The target was a DUF2993 domain-containing protein from Armatimonas: MRRAVLVCAMLLALVGCARPGEKKAERMVEELLPSYLGPAKSYRAQVKAASLGALMRGRVRTVQIIGREVQLLPELTVAELRVDAAEIEVDRERASLKSVGEARFTARIDEAELNRLVRTRRPRLADLRVQLRGRYVSVQVTPELLGHPTVPIQVEGNLLSKGGGVALDFEPDKARLLIVPIPKPLLDFVAERLNPVVDFSGLRAPIRVESAEAKGGYLLLRGFLPPESVTNLRLSR

The starting design was a 73-residue minibinder: MSYNEQLVEPMKKYYKKELKEYEKKFGKDSDEVKDFKKYYKAGAKEIKENGPLQLSKDGALFIFAYQVDYLLN

Modelled complex:
Amino acid sequence: MRRAVLVCAMLLALVGCARPGEKKAERMVEELLPSYLGPAKSYRAQVKAASLGALMRGRVRTVQIIGREVQLLPELTVAELRVDAAEIEVDRERASLKSVGEARFTARIDEAELNRLVRTRRPRLADLRVQLRGRYVSVQVTPELLGHPTVPIQVEGNLLSKGGGVALDFEPDKARLLIVPIPKPLLDFVAERLNPVVDFSGLRAPIRVESAEAKGGYLLLRGFLPPESVTNLRLSR
Amino acid sequence: MSYNEQLVEPMKKYYKKELKEYEKKFGKDSDEVKDFKKYYKAGAKEIKENGPLQLSKDGALFIFAYQVDYLLN
Repeated sequence: MRRAVLVCAMLLALVGCARPGEKKAERMVEELLPSYLGPAKSYRAQVKAASLGALMRGRVRTVQIIGREVQLLPELTVAELRVDAAEIEVDRERASLKSVGEARFTARIDEAELNRLVRTRRPRLADLRVQLRGRYVSVQVTPELLGHPTVPIQVEGNLLSKGGGVALDFEPDKARLLIVPIPKPLLDFVAERLNPVVDFSGLRAPIRVESAEAKGGYLLLRGFLPPESVTNLRLSR
Repeated sequence: MSYNEQLVEPMKKYYKKELKEYEKKFGKDSDEVKDFKKYYKAGAKEIKENGPLQLSKDGALFIFAYQVDYLLN
């Protein structure tokens, strides 16, 4: 009986399936991600290797991560973060990343979260309302100026990646005070003082945003992690 | 000083400061500077004479610039 169990265990090991090792790696990644990317409701990882031998040598073909309600910064929670990394080499003895061939991400920021972020950064803009309207951003505010004259402001524009991908700027396209259109040079001069809306330079996992697209009710960010920025990243807690 | 004149005084201070920034960025003889001066003249006159509820296009554009500066500082 004991010899039969041992022989069965040895035969299962000899099958050479990479999947049990991949599942162990997935659990390890999921356990590390909160310390690297921040607290989240959940993280799910999928790891694929070419073979068990490759995985044992620290070579991973792909890693796919889905995080939900990820607090990337103290003031910013993304509703969904998806990361797709390829050609990953791990130094298993040092528990660190050796290299990453490619790492891309998408992040979904809900309209409510973007409004909360603006209010946190600009308390005097507490009445400001951001609306994400498929392909453009609408901003409305009626300022309160402690007994000074005020008029309602409506602005439409887009979010653009700036600073080599570490910042998002709001680029206004058109605006109105009641029924009066605001001349573009005046609008642009004022907008320079509001930007950036978001600054990602403080993240532990440095990212480069390539695009920001307004969808109905959310903002979709796309970009990548520079390979050199994750070289020698520690994988232990 | 009347109530309306009291409203205009902080706008005058803002205008004097901000005009220098416009001249630095766009040049003293630029259309942008010329237009900003026009906005201020309209806004200051209209608020002083009629209060803030009956602004022309130019007066409203000055108030926009003033409002944003207040909110940012």

Every structure and binding effect described here was computed, and none was measured.

The first variant made the edit Val68→Pro in the binder's third helix. Valine's partners were unknown, because the starting design had no reliably modelled position on the target. With this edit, binding was predicted to suffer, so the start remained the template, meaning the best design so far. The variant could not be placed either, but proline lacks a backbone amide hydrogen and may have disturbed the helix.

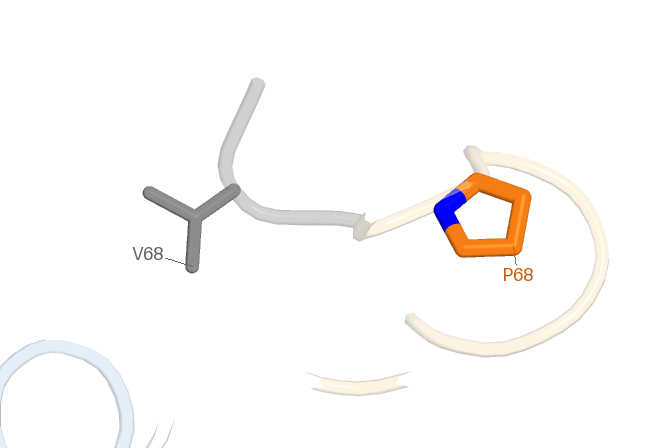
Val68→Pro, with the old binder laid onto the new pose, the old side chain gray and the new one orange; target residues would be blue, but none is close enough to be drawn. The close-ups each come from a single predicted structure, whose polar contacts are dashed; a bond that most other predictions lack is treated as absent in the text.

Tyr70→Ile changed another third-helix residue with unknown partners. Bearing this edit, the binder was predicted to hold the target about as strongly as the template did. Its position stayed uncertain, so no contacts explained why losing the ring mattered so little.

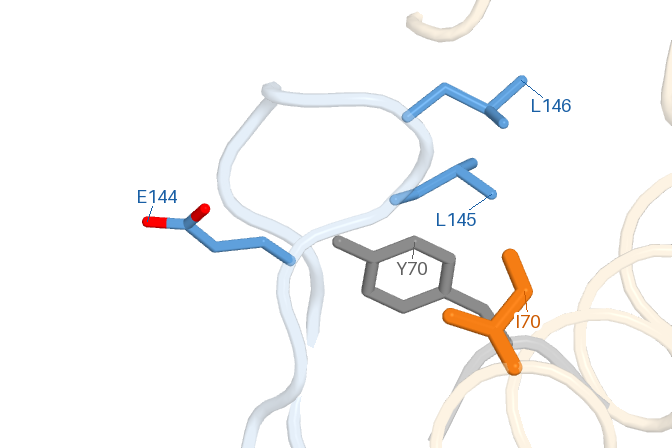
Tyr70→Ile, with target residues Glu144, Leu145 and Leu146.

Val68→Ile returned to the valine, its contacts still undefined. Carrying isoleucine, the modelled complex appeared about as stable as the template. No clear pose emerged, but isoleucine, unlike proline, presumably preserved both valine's greasy character and the helix's hydrogen bonds.

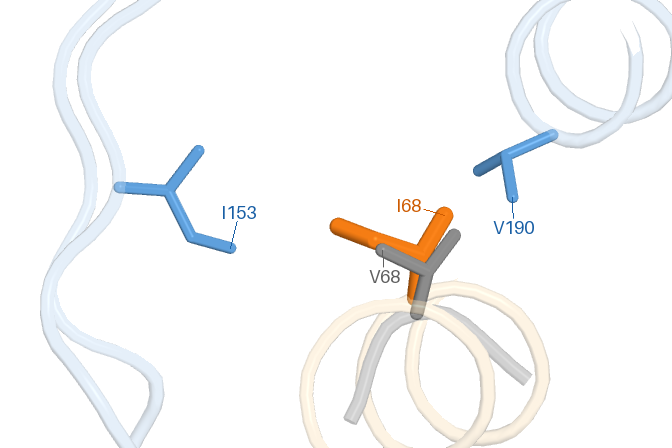
Val68→Ile, with target residues Ile153 and Val190.

Tyr70→Leu exchanged the unplaced tyrosine for an aliphatic side chain. With that edit made, predicted binding was essentially untouched. Leucine generally suits helices better than isoleucine does, yet it did not settle the binder on the target either.

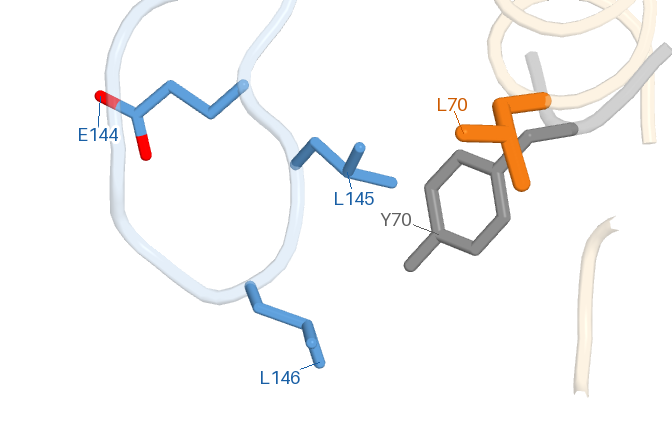
Tyr70→Leu, shown with the target's Glu144, Leu145 and Leu146.

Next door, Leu71→Glu put a negative charge in place of a hydrophobic residue with no established contacts. The binder bearing it was expected to bind with much the same strength. Without a dependable pose, there was no telling whether the charge faced water or protein.

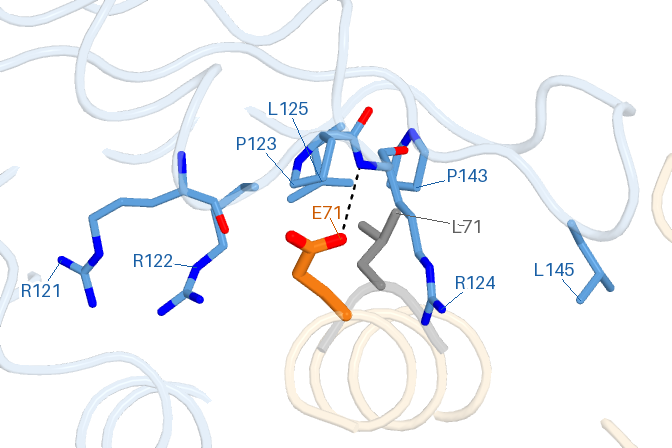
Leu71→Glu, with target residues including Arg122, Arg124, Leu125 and Pro143.

Tyr70→Gln put a polar amide at position 70, where the tyrosine's role remained unclear. The computed complex looked about as stable as the template, and its arrangement was still in doubt. With isoleucine, leucine and glutamine all faring alike, this template seemed to depend little on that side chain.

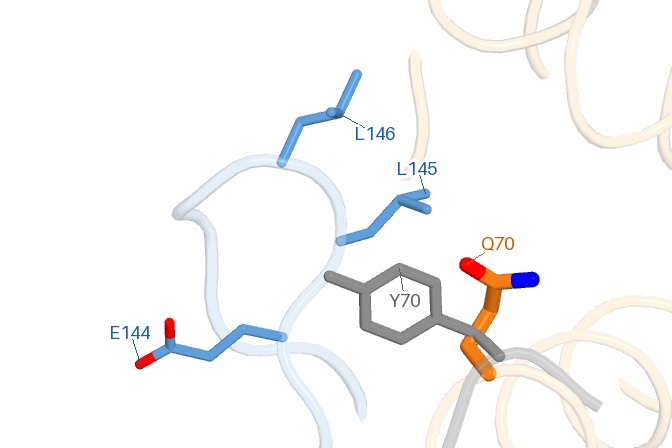
Tyr70→Gln, alongside target residues Glu144, Leu145 and Leu146.

Ala60→Asn, earlier in the third helix, enlarged a small residue whose neighbours on the target were undetermined. Once the edit was made, binding was predicted to weaken. There were no trustworthy contacts to consult, though asparagine is more polar than alanine and a poorer helix former, and either property could have contributed.

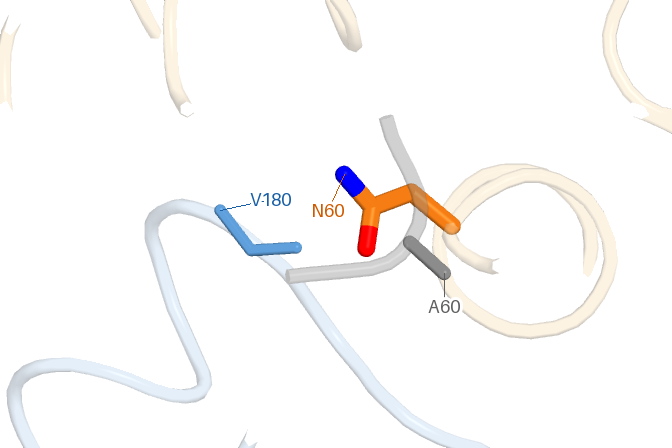
Ala60→Asn, with the old binder laid onto the new pose and target residue Val180 drawn.

Leu71→Gly removed the leucine side chain altogether, its partners still unknown. Bearing glycine, the binder had roughly the template's predicted affinity. It also lacked a settled position, and, as with glutamate, the result suggested that the leucine contributed little in this template.

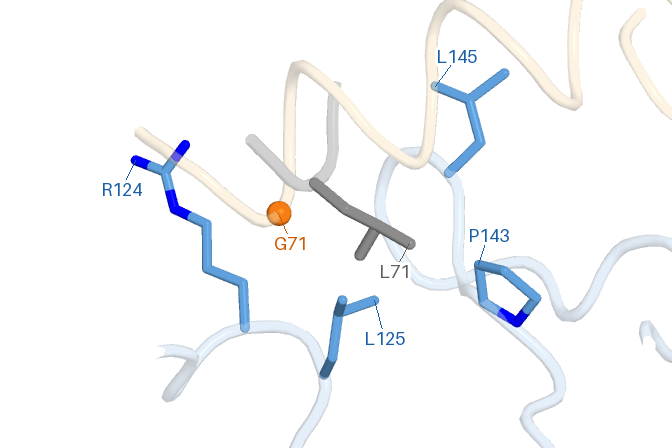
Leu71→Gly, with target residues Arg124, Leu125, Pro143 and Leu145.

Glu21→Lys reversed a charge in the binder's first helix, at a residue with no assignable contacts. The complex carrying it was modelled as about equal to the template in stability. The docking remained ambiguous, and nothing pointed to a preference for either charge.

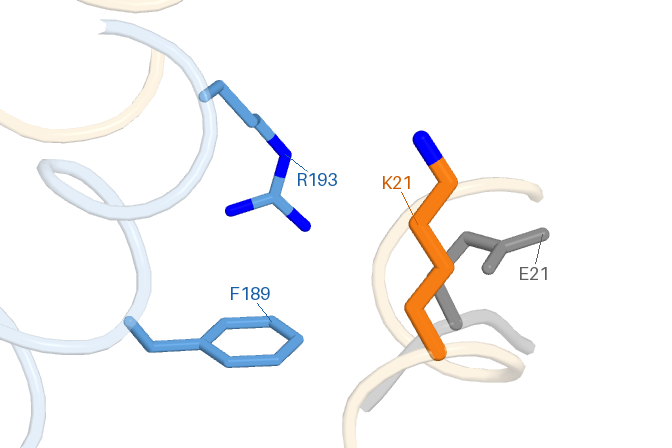
Glu21→Lys, with target residues Phe189 and Arg193.

In the same helix, Glu18→Asp shortened an acidic side chain whose partners were likewise unresolved. With this edit, binding was expected to be compromised. No firm pose showed why, but since the charge was kept, aspartate's shorter reach or lower helix preference may have been responsible.

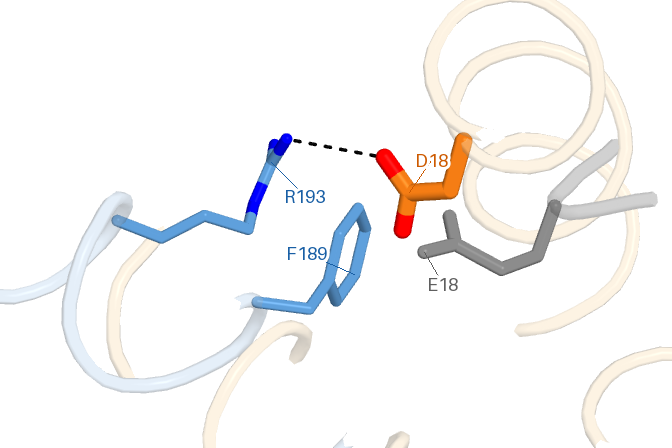
Glu18→Asp, shown with the target's Phe189 and Arg193.

Back in the third helix, Lys57→Trp swapped a flexible, charged residue of uncertain surroundings for a large aromatic one. The binder bearing tryptophan was predicted to bind about as well as the template, which was still the starting design. Extra hydrophobic surface here was apparently not enough to fix its position.

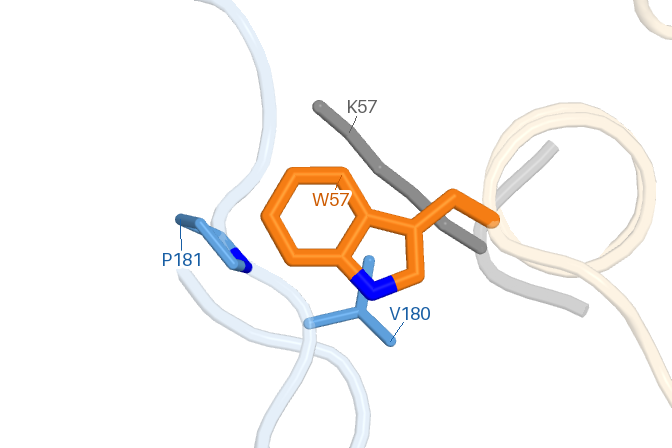
Lys57→Trp, with target residues Val180 and Pro181.

One turn along, Leu61→Tyr introduced an aromatic ring where leucine had no defined contacts. Carrying this edit, the modelled complex appeared more stable than the template, and the variant became the new template. The binder now had a credible pose, with Tyr61 resting against the target's loop residues Val180, Ile182 and Pro183 and its helical Leu186. The broad ring probably covered this hydrophobic patch better than leucine could.

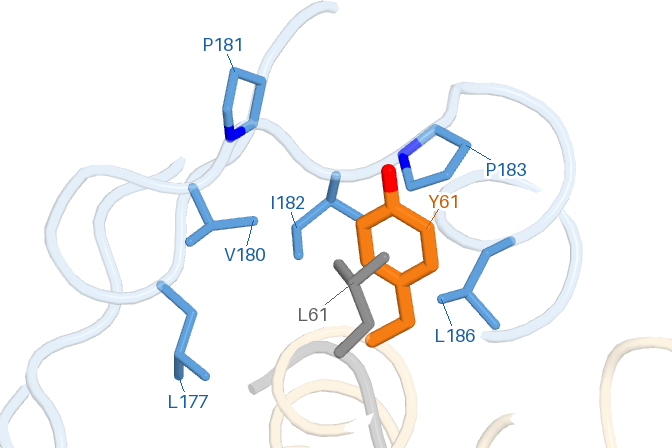
Leu61→Tyr, with target residues including Val180, Ile182, Pro183 and Leu186.

Tyr3→Phe removed a hydroxyl from a first-helix residue that lay against the target's His148. With the edit made, predicted binding improved, and it was carried forward alongside Tyr61. Phe3 kept the His148 contact and also reached Leu146 and Thr150 in the same target loop. Elsewhere, binder Phe64 met target Leu177, binder Gln67 hydrogen-bonded to the backbone of target Val151, and binder Tyr70 touched target Glu144. The less polar ring may have nestled more easily into the loop, letting the third helix settle too.

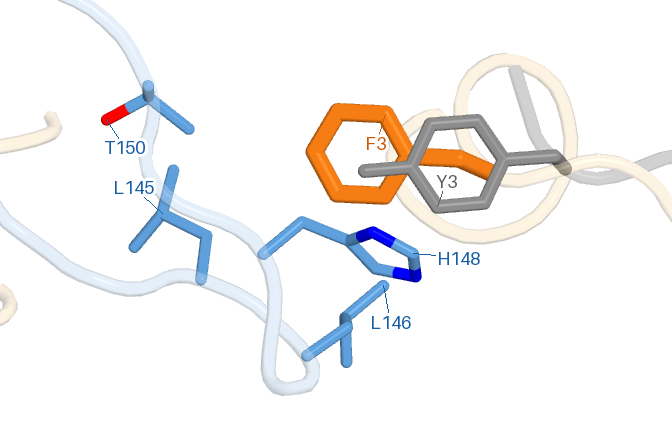
Tyr3→Phe, with target residues Leu145, Leu146, His148 and Thr150.

Ala65→Met lengthened a third-helix residue that only grazed the target's Leu186 and Val190. Bearing methionine, the binder was predicted to bind more strongly, and this edit joined the template. Met65 pressed against Leu186 and Phe189 on the target's helix, while binder Phe64 gained contact with Leu186 and binder Val68 with Phe189. The binder's Tyr22, Lys25 and Phe26 all lost touch with Phe189. The long, flexible side chain likely filled a hydrophobic gap well enough to outweigh those losses.

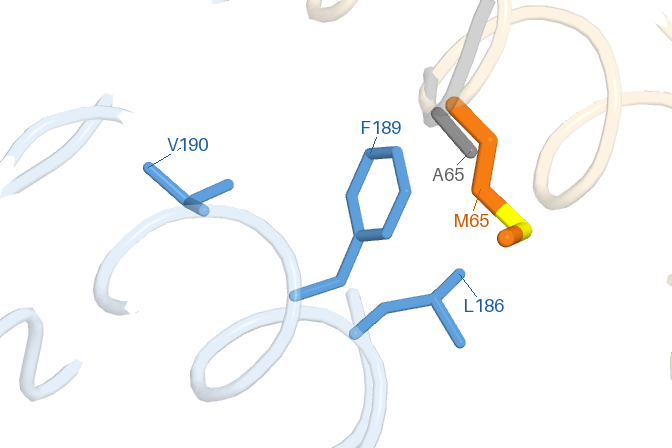
Ala65→Met, with target residues Leu186, Phe189 and Val190.

Leu72→Pro altered the end of the third helix, where leucine leaned on the target's Arg122, Arg193 and Leu194. Carrying proline, the computed complex appeared far less stable than the template, and the edit was dropped. The binder could no longer be placed with any certainty. Proline probably gave up leucine's packing and distorted the helix end, though this variant could not separate the two effects.

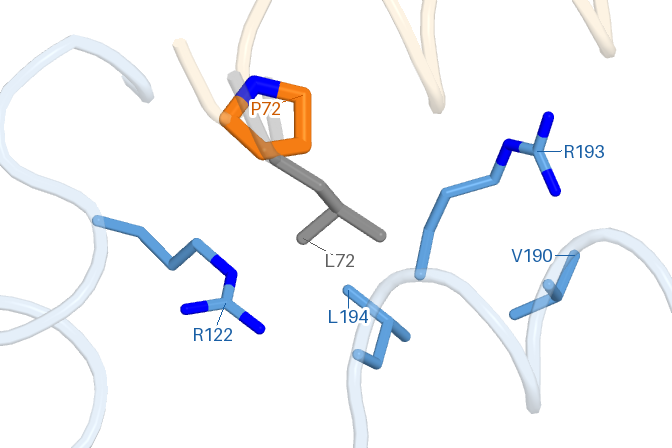
Leu72→Pro, with target residues Arg122, Val190, Arg193 and Leu194.

The best design overall combined Tyr3→Phe, Leu61→Tyr and Ala65→Met, and was predicted to bind far better than the start: MSFNEQLVEPMKKYYKKELKEYEKKFGKDSDEVKDFKKYYKAGAKEIKENGPLQLSKDGAYFIFMYQVDYLLN

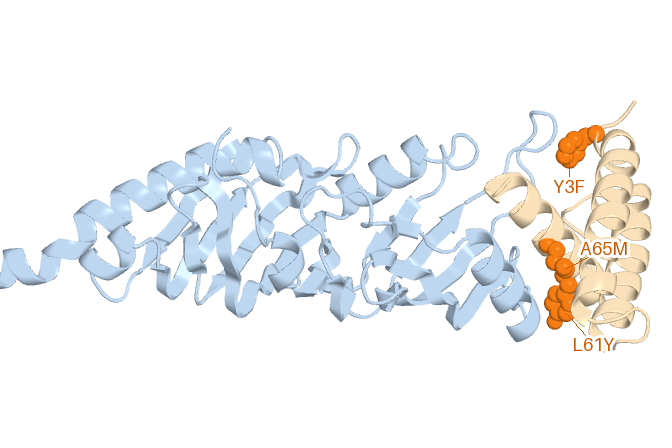
The whole final complex, with the target pale blue, the binder pale orange and the side chains that differ from the start as orange spheres.

So what did this target want? The predictions favored a hydrophobic face along the binder's third helix, with an aromatic tyrosine at 61 against target Ile182, Pro183 and Leu186, and a long nonpolar methionine at 65 against target Leu186 and Phe189. Beside them, binder Phe64 sat among target Ile153, Ala175, Leu177, Ile182, Leu186 and Val190, while the aliphatic Val68 and Leu72 extended the binder's face. On the first helix, they favored phenylalanine over tyrosine at 3, against the target loop around His148.

Polar contacts completed the modelled interface. Binder Glu18 and Lys25 formed salt bridges with target Arg193 and Glu192, respectively, and binder Gln67 hydrogen-bonded to target Thr150 and the Val151 backbone. The binder's Tyr70 and Leu71 also touched the target in the best design, so their tolerance of edits, seen only before a clear pose existed, might not carry over.

The predictions argued against shortening binder Glu18 to aspartate, against asparagine at 60, where a small alanine ended up against target Val180, and against proline in the third helix, at 68 and especially at 72.